An arginine on a β-strand is the most distinctive residue of this site on the KH domain of human Nova-1, an RNA-binding protein. Its side chain offers both a long aliphatic stem and a positively charged, hydrogen-bonding tip, and the nearby helices mix leucines and a valine with polar residues.

Target sequence: KDVVEIAVPENLVGAILGKGGKTLVEYQELTGARIQISKKGEFVPGTRNRKVTITGTPAATQAAQYLI

Starting antibody Fv: VH: EVQLLESGGGLVQPGGSLRLSCAASGFTDENAGMSWVRQAPGKGLEWVSSIILEYGLIYYADSVKGRFTISRDNSKNTLYLQMNSLRAEDTAVYYCARPGDWDPIALANLEVWGQGTTVTVSS VL: QAVLTQPASLSASPGASASLTCTLRSGINVGNRYIYWYQQKPGSPPQYLLRYRSDSNKQQGSGVPSRFSGSKDASANAGILLISGLQSEDEADYYCMILQDMSLVFGGGTKLTVL

Predicted starting complex, target first:
């Protein structure tokens, strides 16, 4: 399985989740990738970016990255 | 090995309240959802509510909105369902369920189920 | 109207195959969605069997025999659970489920009798 980590500004986390978390849930179902966002207040050191970890097949992780 | 164990069921009068618990053990994936599903005597399965605590995502069936509150205590690895304003129609076996660890489908895949706890709402 | 429709009962002989259908309501297309399947025996909680979206997007439940498989009939707007080589222990209630608008929606269930 492939693991891709990206850093996302705190203010864009809401867009990844979408209203009621719908976007996150739909992206995971659509791509087959698991998408994990670091806990609120947990930032990449020296930044205010949240770590987003995408796990799955290479095709799934590429699709999830594109949609994010 | 992963396990879910429900408790807190019982007999309650209409309009009453009850809190169900679901103790989870053996899981390492905290981002997966946890769900309550109920089954009235002799009837099919009906989804009640789901939660993904880390993201603050909570969903309810229309039949229980405003009356039931789902919550999760990560420090005790326990899922709760607070049921208020109970009706006869809420009589059912209540199951908790969740995806297996690290399933790409973090909410909808109800792979692991508890044994259920029985709620009877009757005068 | 019901979101998912399953026949109430179905009978089949040991060694034969059973094809259990799960028809989606008009306006909800079976096309690109996962259909989840569960087995429930009397007095027991449901057990997850499998999910099917396509041949490249499916997952068998842990310990579930390969004689259980999923498919779809697009012309009937339905998901299908195929159980081949039926055994007496396959006698059970079978439920389909989908995720619709962040709600988990179950079908009414099919009671499979193995005669």
């Amino acid at each position: 399985k492939d693991v891709v980590e990206i850093a996302v500004p705190e203010n864009l986390v809401g867009a990844i989740l979408g209203k009621g978390g719908k976007t996150l849930v739909e992206y995971q179902e659509l791509t087959g990738a698991r998408i994990q966002i670091s806990k609120k207040g947990e930032f990449v050191p020296g930044t205010r970016n949240r770590k987003v970890t995408i796990t799955g097949t290479p095709a799934a992780t590429q699709a999830a990255q594109y949609l994010i | 090995e992963v396990q879910l164990l429900e408790s807190g069921g019982g007999l309650v009068q209409p309009g009453g309240s009850l809190r169900l618990s679901c103790a989870a053990s053996g899981f390492t994936d905290e981002n997966a959802g946890m769900s309550w599903v109920r089954q009235a005597p002799g009837k099919g399965l009906e989804w009640v509510s789901s939660i993904i605590l880390e993201y603050g995502l909570i969903y309810y069936a229309d039949s229980v909105k405003g009356r039931f509150t789902i919550s999760r205590d990560n420090s005790k690895n326990t899922l709760y369902l607070q049921m208020n304003s109970l009706r006869a129609e809420d009589t059912a076996v209540y199951y908790c369920a969740r995806p297996g660890d690290w399933d790409p489908i973090a909410l909808a895949n109800l792979e692991v189920w508890g044994q259920g706890t029985t709620v009877t709402v009757s005068s | 109207q019901a979101v998912l429709t399953q026949p109430a009962s179905l009978s089949a002989s040991p060694g034969a195959s059973a094809s259990l259908t799960c028809t989606l309501r008009s306006g909800i297309n079976v096309g690109n969605r996962y259909i989840y399947w569960y087995q429930q025996k009397p007095g027991s909680p449901p057990q997850y069997l499998l999910r099917y979206r396509s041949d490249s997007n499916k997952q068998q439940g842990s310990g579930v025999p390969s004689r259980f498989s999923g498919s779809k009939d697009a012309s009937a707007n339905a998901g299908i659970l195929l159980i081949s080589g039926l055994q007496s222990e396959d006698e059970a209630d079978y439920y389909c489920m989908i995720l619709q608008d962040m709600s988990l929606v179950f079908g009414g269930g099919t009671k499979l009798t193995v005669l």

That arginine is target R34. Binder residues are labelled HC or LC for the heavy or light chain, and numbering runs sequentially along each chain, with no antibody scheme. Every structure here is a prediction, and every effect on binding is computed from those models rather than measured. Each round mutates the working design, meaning the best so far.

## Round 1: HC 102 and 106

HC W102→Y + HC A106→D underperforms the starting design in silico. Both mutations lie in CDR-H3, where one shrinks an aromatic ring and the other adds a negative charge. Neither this variant nor the start docks reliably, so contacts cannot explain the difference. The start remains the working design.

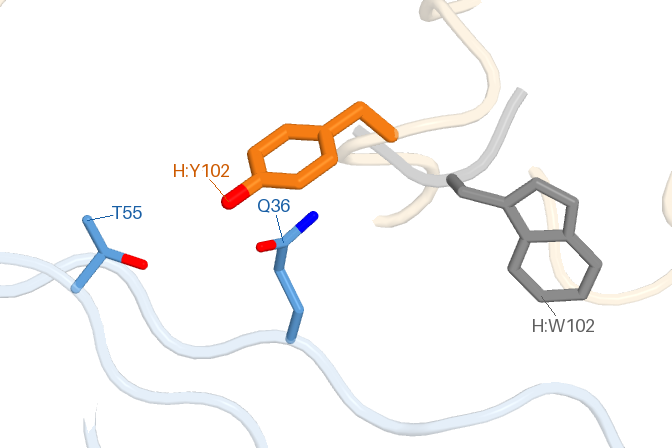
HC W102→Y near target Q36 and T55, with the old binder laid onto the new pose, the old side chain gray, the new one orange and target residues blue. These views use one predicted model apiece and draw its polar contacts as dashes; only those that persist from model to model count as bonds in the text.

## Round 2: HC 102

With HC W102→G alone, predicted binding is weaker. Glycine removes the indole and may loosen CDR-H3, but the placement on the target is too uncertain to identify a lost interaction. The tryptophan stays.

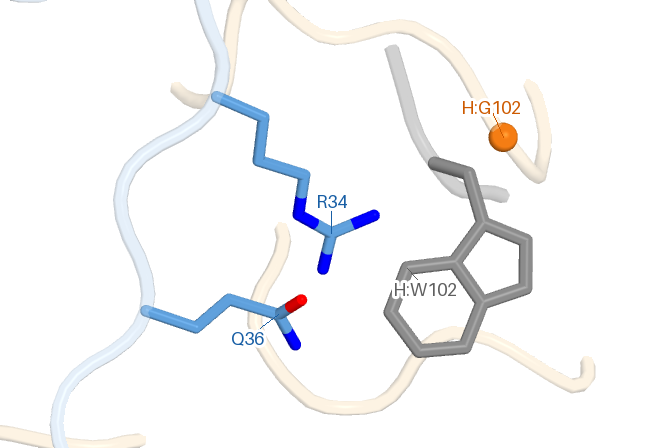
HC W102→G beside target R34 and Q36.

## Round 3: HC 29 and 32

HC D29→F + HC A32→Y is disfavored by the calculation. Replacing an acid and a small side chain in CDR-H1 with aromatic rings adds potential packing surface, yet no dependable binding mode emerges. Both mutations are dropped.

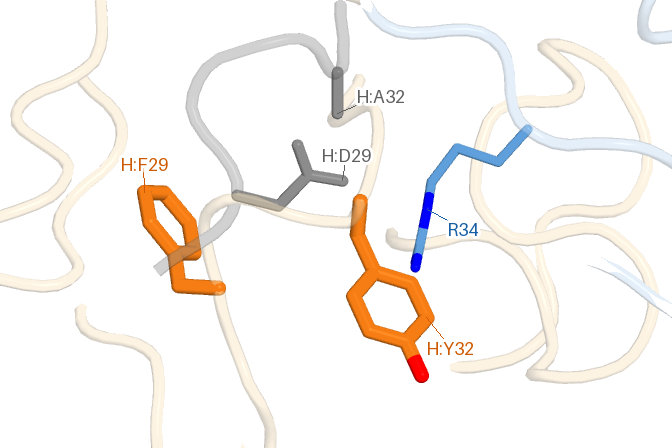
HC D29→F + HC A32→Y, with target R34.

## Round 4: HC 103 and 105

HC D103→G + HC I105→G leaves predicted binding about the same. CDR-H3 loses a carboxylate and a branched hydrophobic side chain. With the complex still ill defined, this says little about either position, and the working design is unchanged.

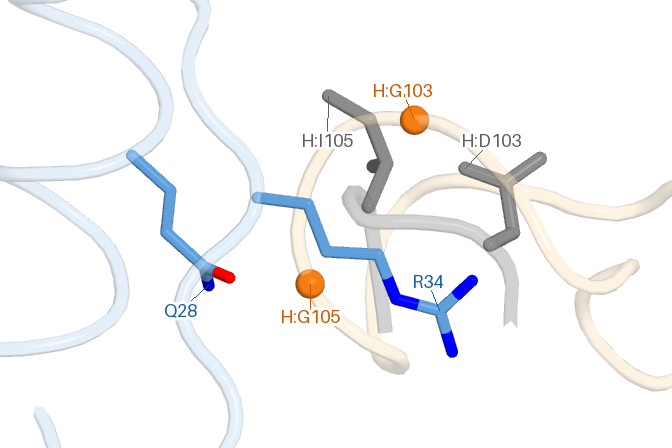
HC D103→G + HC I105→G near target Q28 and R34, with the old binder superposed on the new pose.

## Round 5: HC 54 and 106, LC 32

HC E54→Y + HC A106→L + LC N32→F outperforms the start in silico, and the model now has an interpretable interface. In CDR-H2, HC Y54 lies against target Q36, I37 and K39 and hydrogen-bonds to the backbone of the latter two. HC L106 in CDR-H3 rests on target R34, while LC F32 in CDR-L1 makes no consistent contact.

Tyrosine plausibly suits this strand because it combines a flat packing face with a hydroxyl for exposed backbone groups. The mutations arrive together, however, so the credit cannot be divided. All three are carried forward.

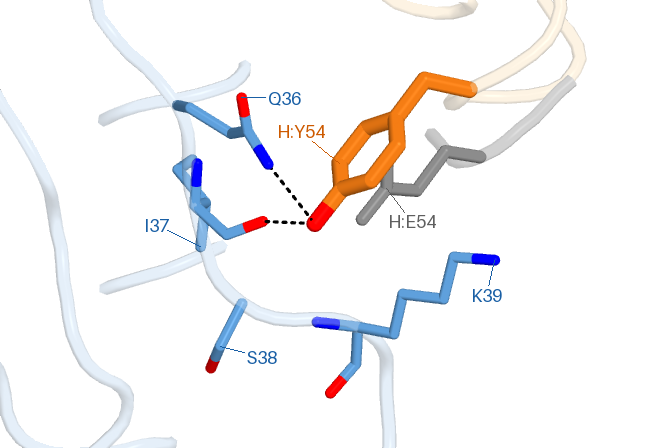
HC E54→Y alongside target Q36, I37, S38 and K39.

## Round 6: HC 31 and 104

HC N31→Y + HC P104→Q is predicted to bind slightly better. In CDR-H1, the asparagine's hydrogen bond to target Q36 gives way to tyrosine packing against R34 and Q36. In CDR-H3, the proline sits on target G32, A33 and R34, whereas the glutamine finds no stable partner.

The neighbours adjust too: HC Y55 gains a hydrogen bond to the target I35 backbone and packing against I37, and HC I105 shifts from target E29 to R34. The small gain may therefore be partly indirect. Both mutations are kept.

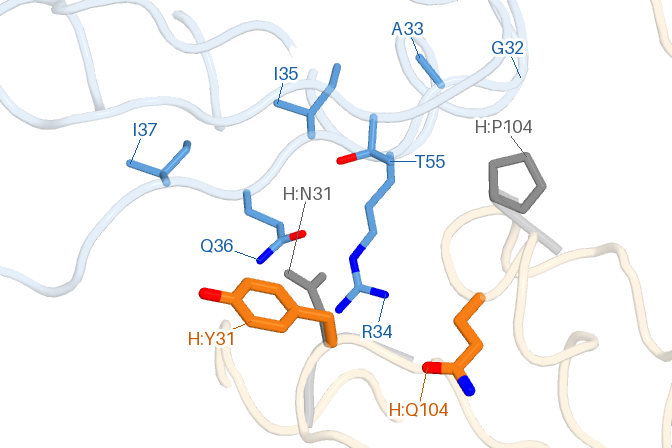
HC N31→Y + HC P104→Q, with target G32 through I37 and T55.

## Round 7: LC 34

Predicted binding is stronger with LC Y34→N. The CDR-L1 tyrosine only leans against target E29, on a helix. Asparagine preserves that packing and adds hydrogen bonds to both the glutamate's side chain and its backbone. This single mutation owns the gain, probably because a short amide can place its donor group where the long phenol cannot. It joins the working design.

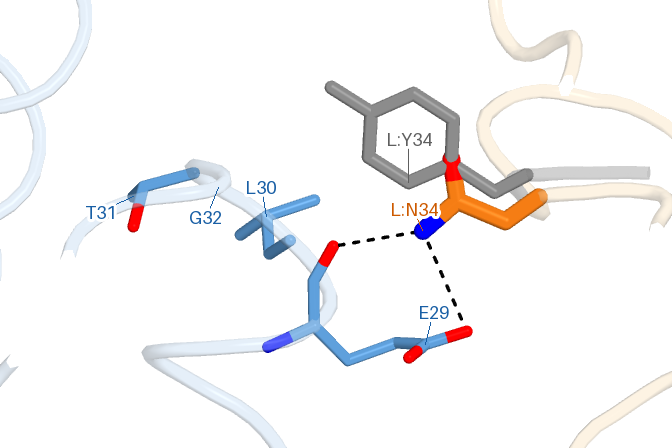
LC Y34→N next to target E29, L30, T31 and G32.

## Round 8: HC 54, 59 and 105

HC Y54→R + HC Y59→H + HC I105→Q is predicted to bind worse. HC R54 keeps the hydrogen bond to the target I37 backbone, but loses the packing there and the bond to the K39 backbone. It also puts a positive charge close to that lysine.

The other changes look milder. HC H59 in CDR-H2 retains the tyrosine's bond to the target G20 backbone, and HC Q105 still lies against target Q28 and R34. Charge repulsion is a reasonable suspect, though it is not isolated, and a new salt bridge from HC E30 to target K39 does not rescue the variant. The set is discarded.

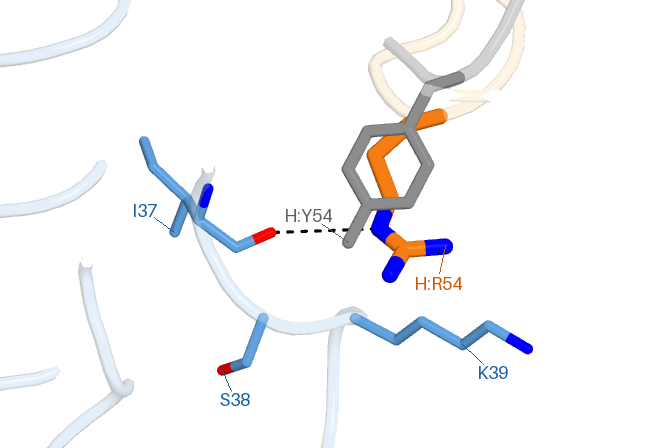
HC Y54→R beside target I37, S38 and K39.

## Round 9: HC 55

HC Y55→Q makes predicted binding far weaker. This CDR-H2 tyrosine nestles against target L17, L24 and I37 while hydrogen-bonding to the backbone of I35 and I37, thereby bridging helices and strand. Glutamine holds on to only the L24 contact and the I37 bond. Farther away, LC Y36 and LC R53 lose their packing against target E29 and L30, respectively.

The pocket apparently needs a hydrophobic ring with a polar tip, and a flexible amide supplies only the polarity. The tyrosine is retained.

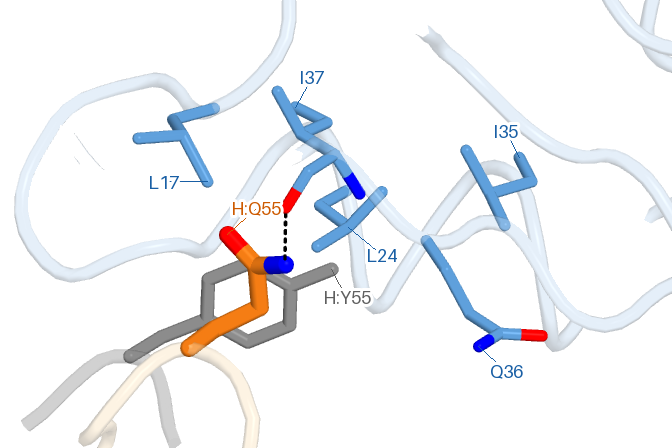
HC Y55→Q among target L17, L24, I35, Q36 and I37.

## Round 10: HC 31 and 57

The calculation favors HC Y31→V + HC L57→Y. Valine touches target R34 and Q36 as the tyrosine does, and HC Y57 in CDR-H2 covers target G20 and G21 as the leucine does. Nearby, HC Y54 moves its packing from target I37 to Q36 and gives up its bond to the K39 backbone.

A flat ring may fit well over glycines, which leave the backbone exposed, but the contacts do not clearly explain the gain. Both mutations go forward.

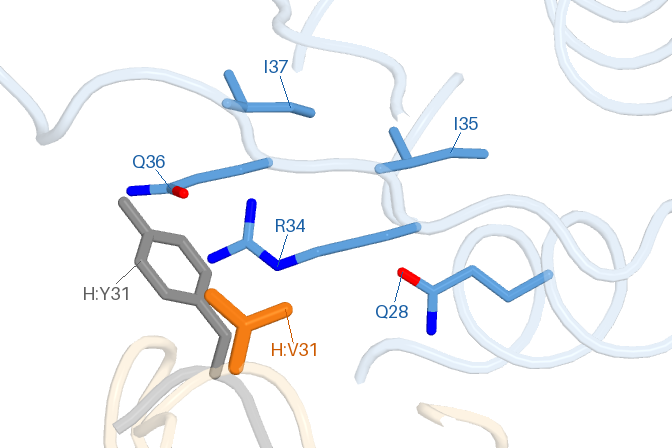
HC Y31→V, with target Q28 and R34 through I37.

## Round 11: HC 103 and 105

HC D103→W + HC I105→E performs about as well as the working design in silico. Where the aspartate has no lasting contact, tryptophan reaches target K1, G56 and T57, and its backbone bonds to T55. Meanwhile, the isoleucine's packing against target Q28, A33 and R34 dwindles to a glutamate grazing R34, with no salt bridge. HC Y55 also loses its bond to the target I35 backbone. Gains and losses may cancel, and neither mutation is adopted.

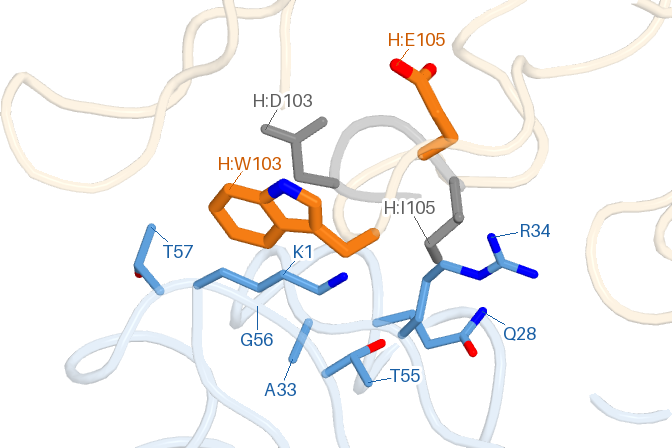
HC D103→W + HC I105→E, with target K1, Q28, A33, R34 and T55 through T57.

## Round 12: HC 106 and LC 102

HC L106→P + LC M102→T is predicted to bind better. The leucine by now lies against target Q28, E29 and G32, while proline sits on Q28 and R34. Although HC V31 and HC I105 lose their packing against that arginine, the backbones of HC G100, D101 and Q104 now hydrogen-bond to it. In CDR-L3, threonine keeps the methionine's contact with target K22 and gives up V25 and E26.

Proline may restrain CDR-H3 in a shape that turns its carbonyls toward the guanidinium, though the LC mutation could also contribute. Both enter the working design.

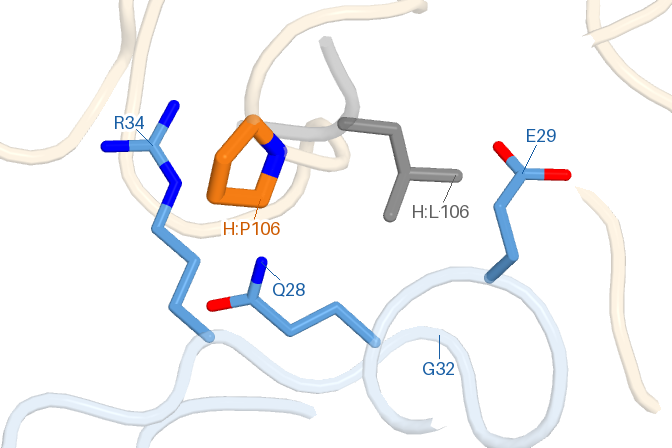
HC L106→P near target Q28, E29, G32 and R34.

## Round 13: HC 52 and 99, LC 53

HC I52→L + HC P99→V + LC R53→A underperforms by a wide margin in silico. At HC 52 in CDR-H2, either side chain merely brushes target V25. Valine at HC 99 loses the proline's faint contact with target R34, and alanine in CDR-L2 removes the arginine's packing against target L30.

The backbone bonds from HC G100 and D101 to target R34 also vanish. A reshaped CDR-H3, the lost helix contact or both could be responsible. None of the mutations is kept.

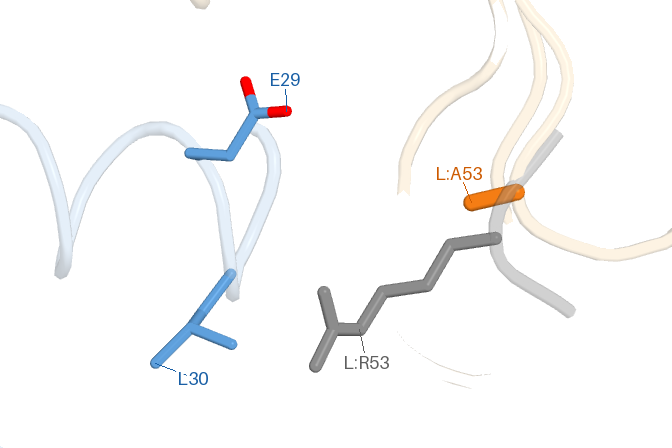
LC R53→A beside target E29 and L30.

## Round 14: LC 99 and 101

Predicted binding is weaker for LC L99→N + LC D101→E. These CDR-L3 positions keep their partners: LC 99 still meets target E29, and LC 101 still forms a salt bridge with target K22. The local contacts thus leave the decline unexplained, although the backbones of HC G100 and D101 again release target R34, which suggests an indirect effect. The working design stands.

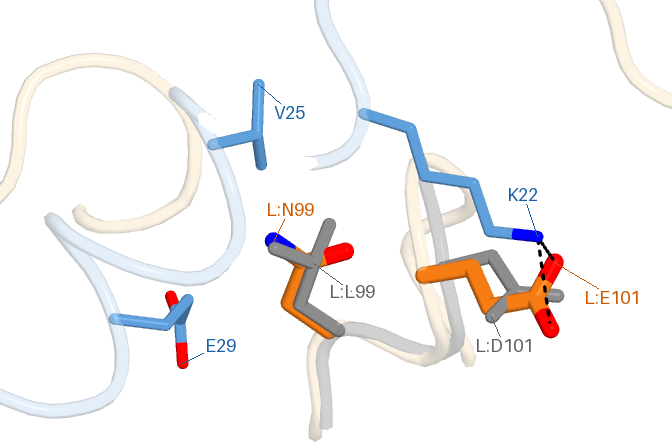
LC L99→N + LC D101→E, with target K22, V25 and E29.

## Round 15: HC 102

HC W102→R is slightly disfavored by the calculation. The indole lies over target K1, T55 and G56, whereas the arginine settles against target R34, bringing like charges together. The backbone bonds from HC G100, D101 and Q104 to that residue are lost. New packing of HC V31 on target R34 and HC D103 on target K1 may soften the cost. Tryptophan remains in place.

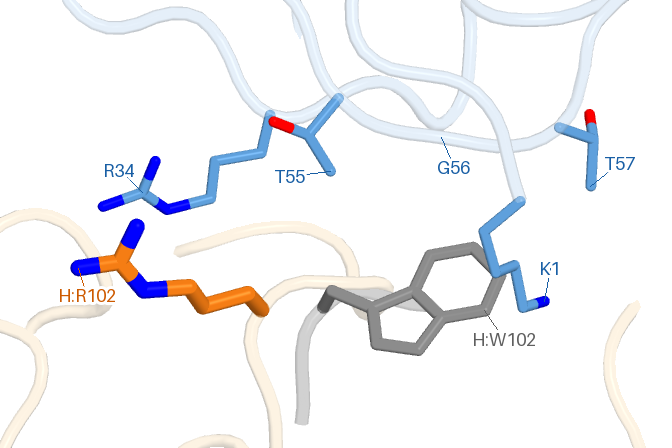
HC W102→R among target K1, R34, T55, G56 and T57.

## Round 16: HC 102 and 106

HC W102→G + HC P106→L is predicted to bind far worse. Glycine reduces the tryptophan's contacts to a glancing touch on target K1, and leucine keeps target Q28 but loses R34. HC G100, D101 and Q104 again lose their bonds to the arginine, though the HC D103 backbone picks one up. Removing both a packing surface and a conformational restraint probably unsettles the loop, consistent with earlier rounds at these positions. The pair is rejected.

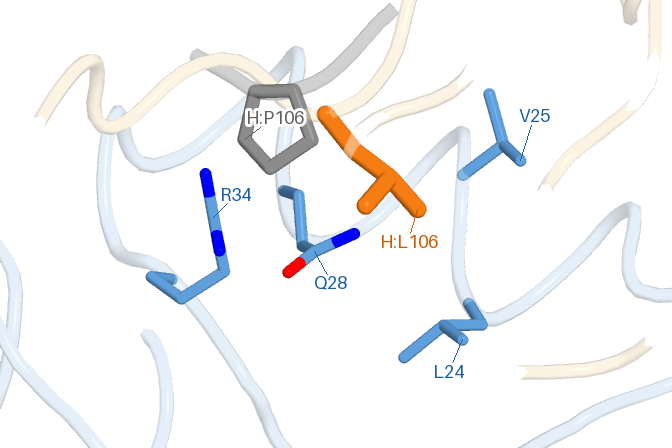
HC P106→L near target L24, V25, Q28 and R34.

## The resulting design and what the target wants

The best design is the one from round 12, with predicted binding far stronger than that of the start. It carries HC N31→V + HC E54→Y + HC L57→Y + HC P104→Q + HC A106→P + LC N32→F + LC Y34→N + LC M102→T.

Final sequence: VH: EVQLLESGGGLVQPGGSLRLSCAASGFTDEVAGMSWVRQAPGKGLEWVSSIILYYGYIYYADSVKGRFTISRDNSKNTLYLQMNSLRAEDTAVYYCARPGDWDQIPLANLEVWGQGTTVTVSS VL: QAVLTQPASLSASPGASASLTCTLRSGINVGFRNIYWYQQKPGSPPQYLLRYRSDSNKQQGSGVPSRFSGSKDASANAGILLISGLQSEDEADYYCMILQDTSLVFGGGTKLTVL

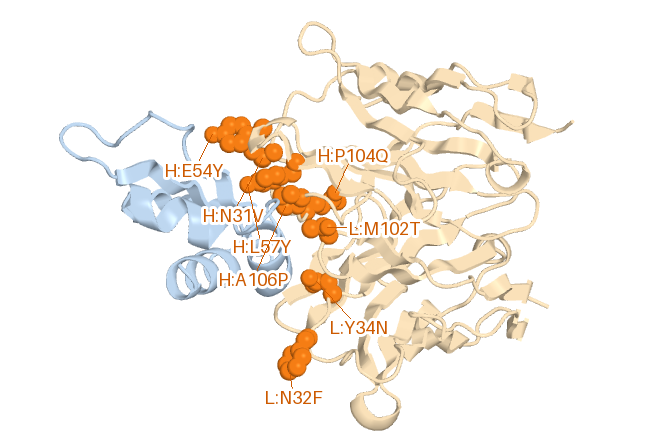
The whole final complex, with the target pale blue, the binder pale orange and side chains that differ from the start as orange spheres.

The predictions favor a tyrosine-rich CDR-H2. The clearest case is HC Y55, whose ring meets target L17 and L24 while the residue hydrogen-bonds to the I35 and I37 backbone. HC Y54 follows the same strand, and HC Y57 and Y59 engage the glycine stretch around target G20.

At target R34, they favor backbone hydrogen bonds from CDR-H3, supported by a salt bridge from HC D29. The preferred loop has a large aromatic at HC 102, a hydrophobic side chain at HC 105 and prolines at HC 99 and 106, although only the tryptophan is tested alone. For the light chain, they favor a short amide at LC 34 facing target E29, in a design that also keeps LC R53 against target L30 and LC D101 paired with target K22.

The calculations argue against trading away the rings of HC Y55 or W102, placing arginine beside target R34 or K39, and making changes that pull the CDR-H3 backbone off target R34.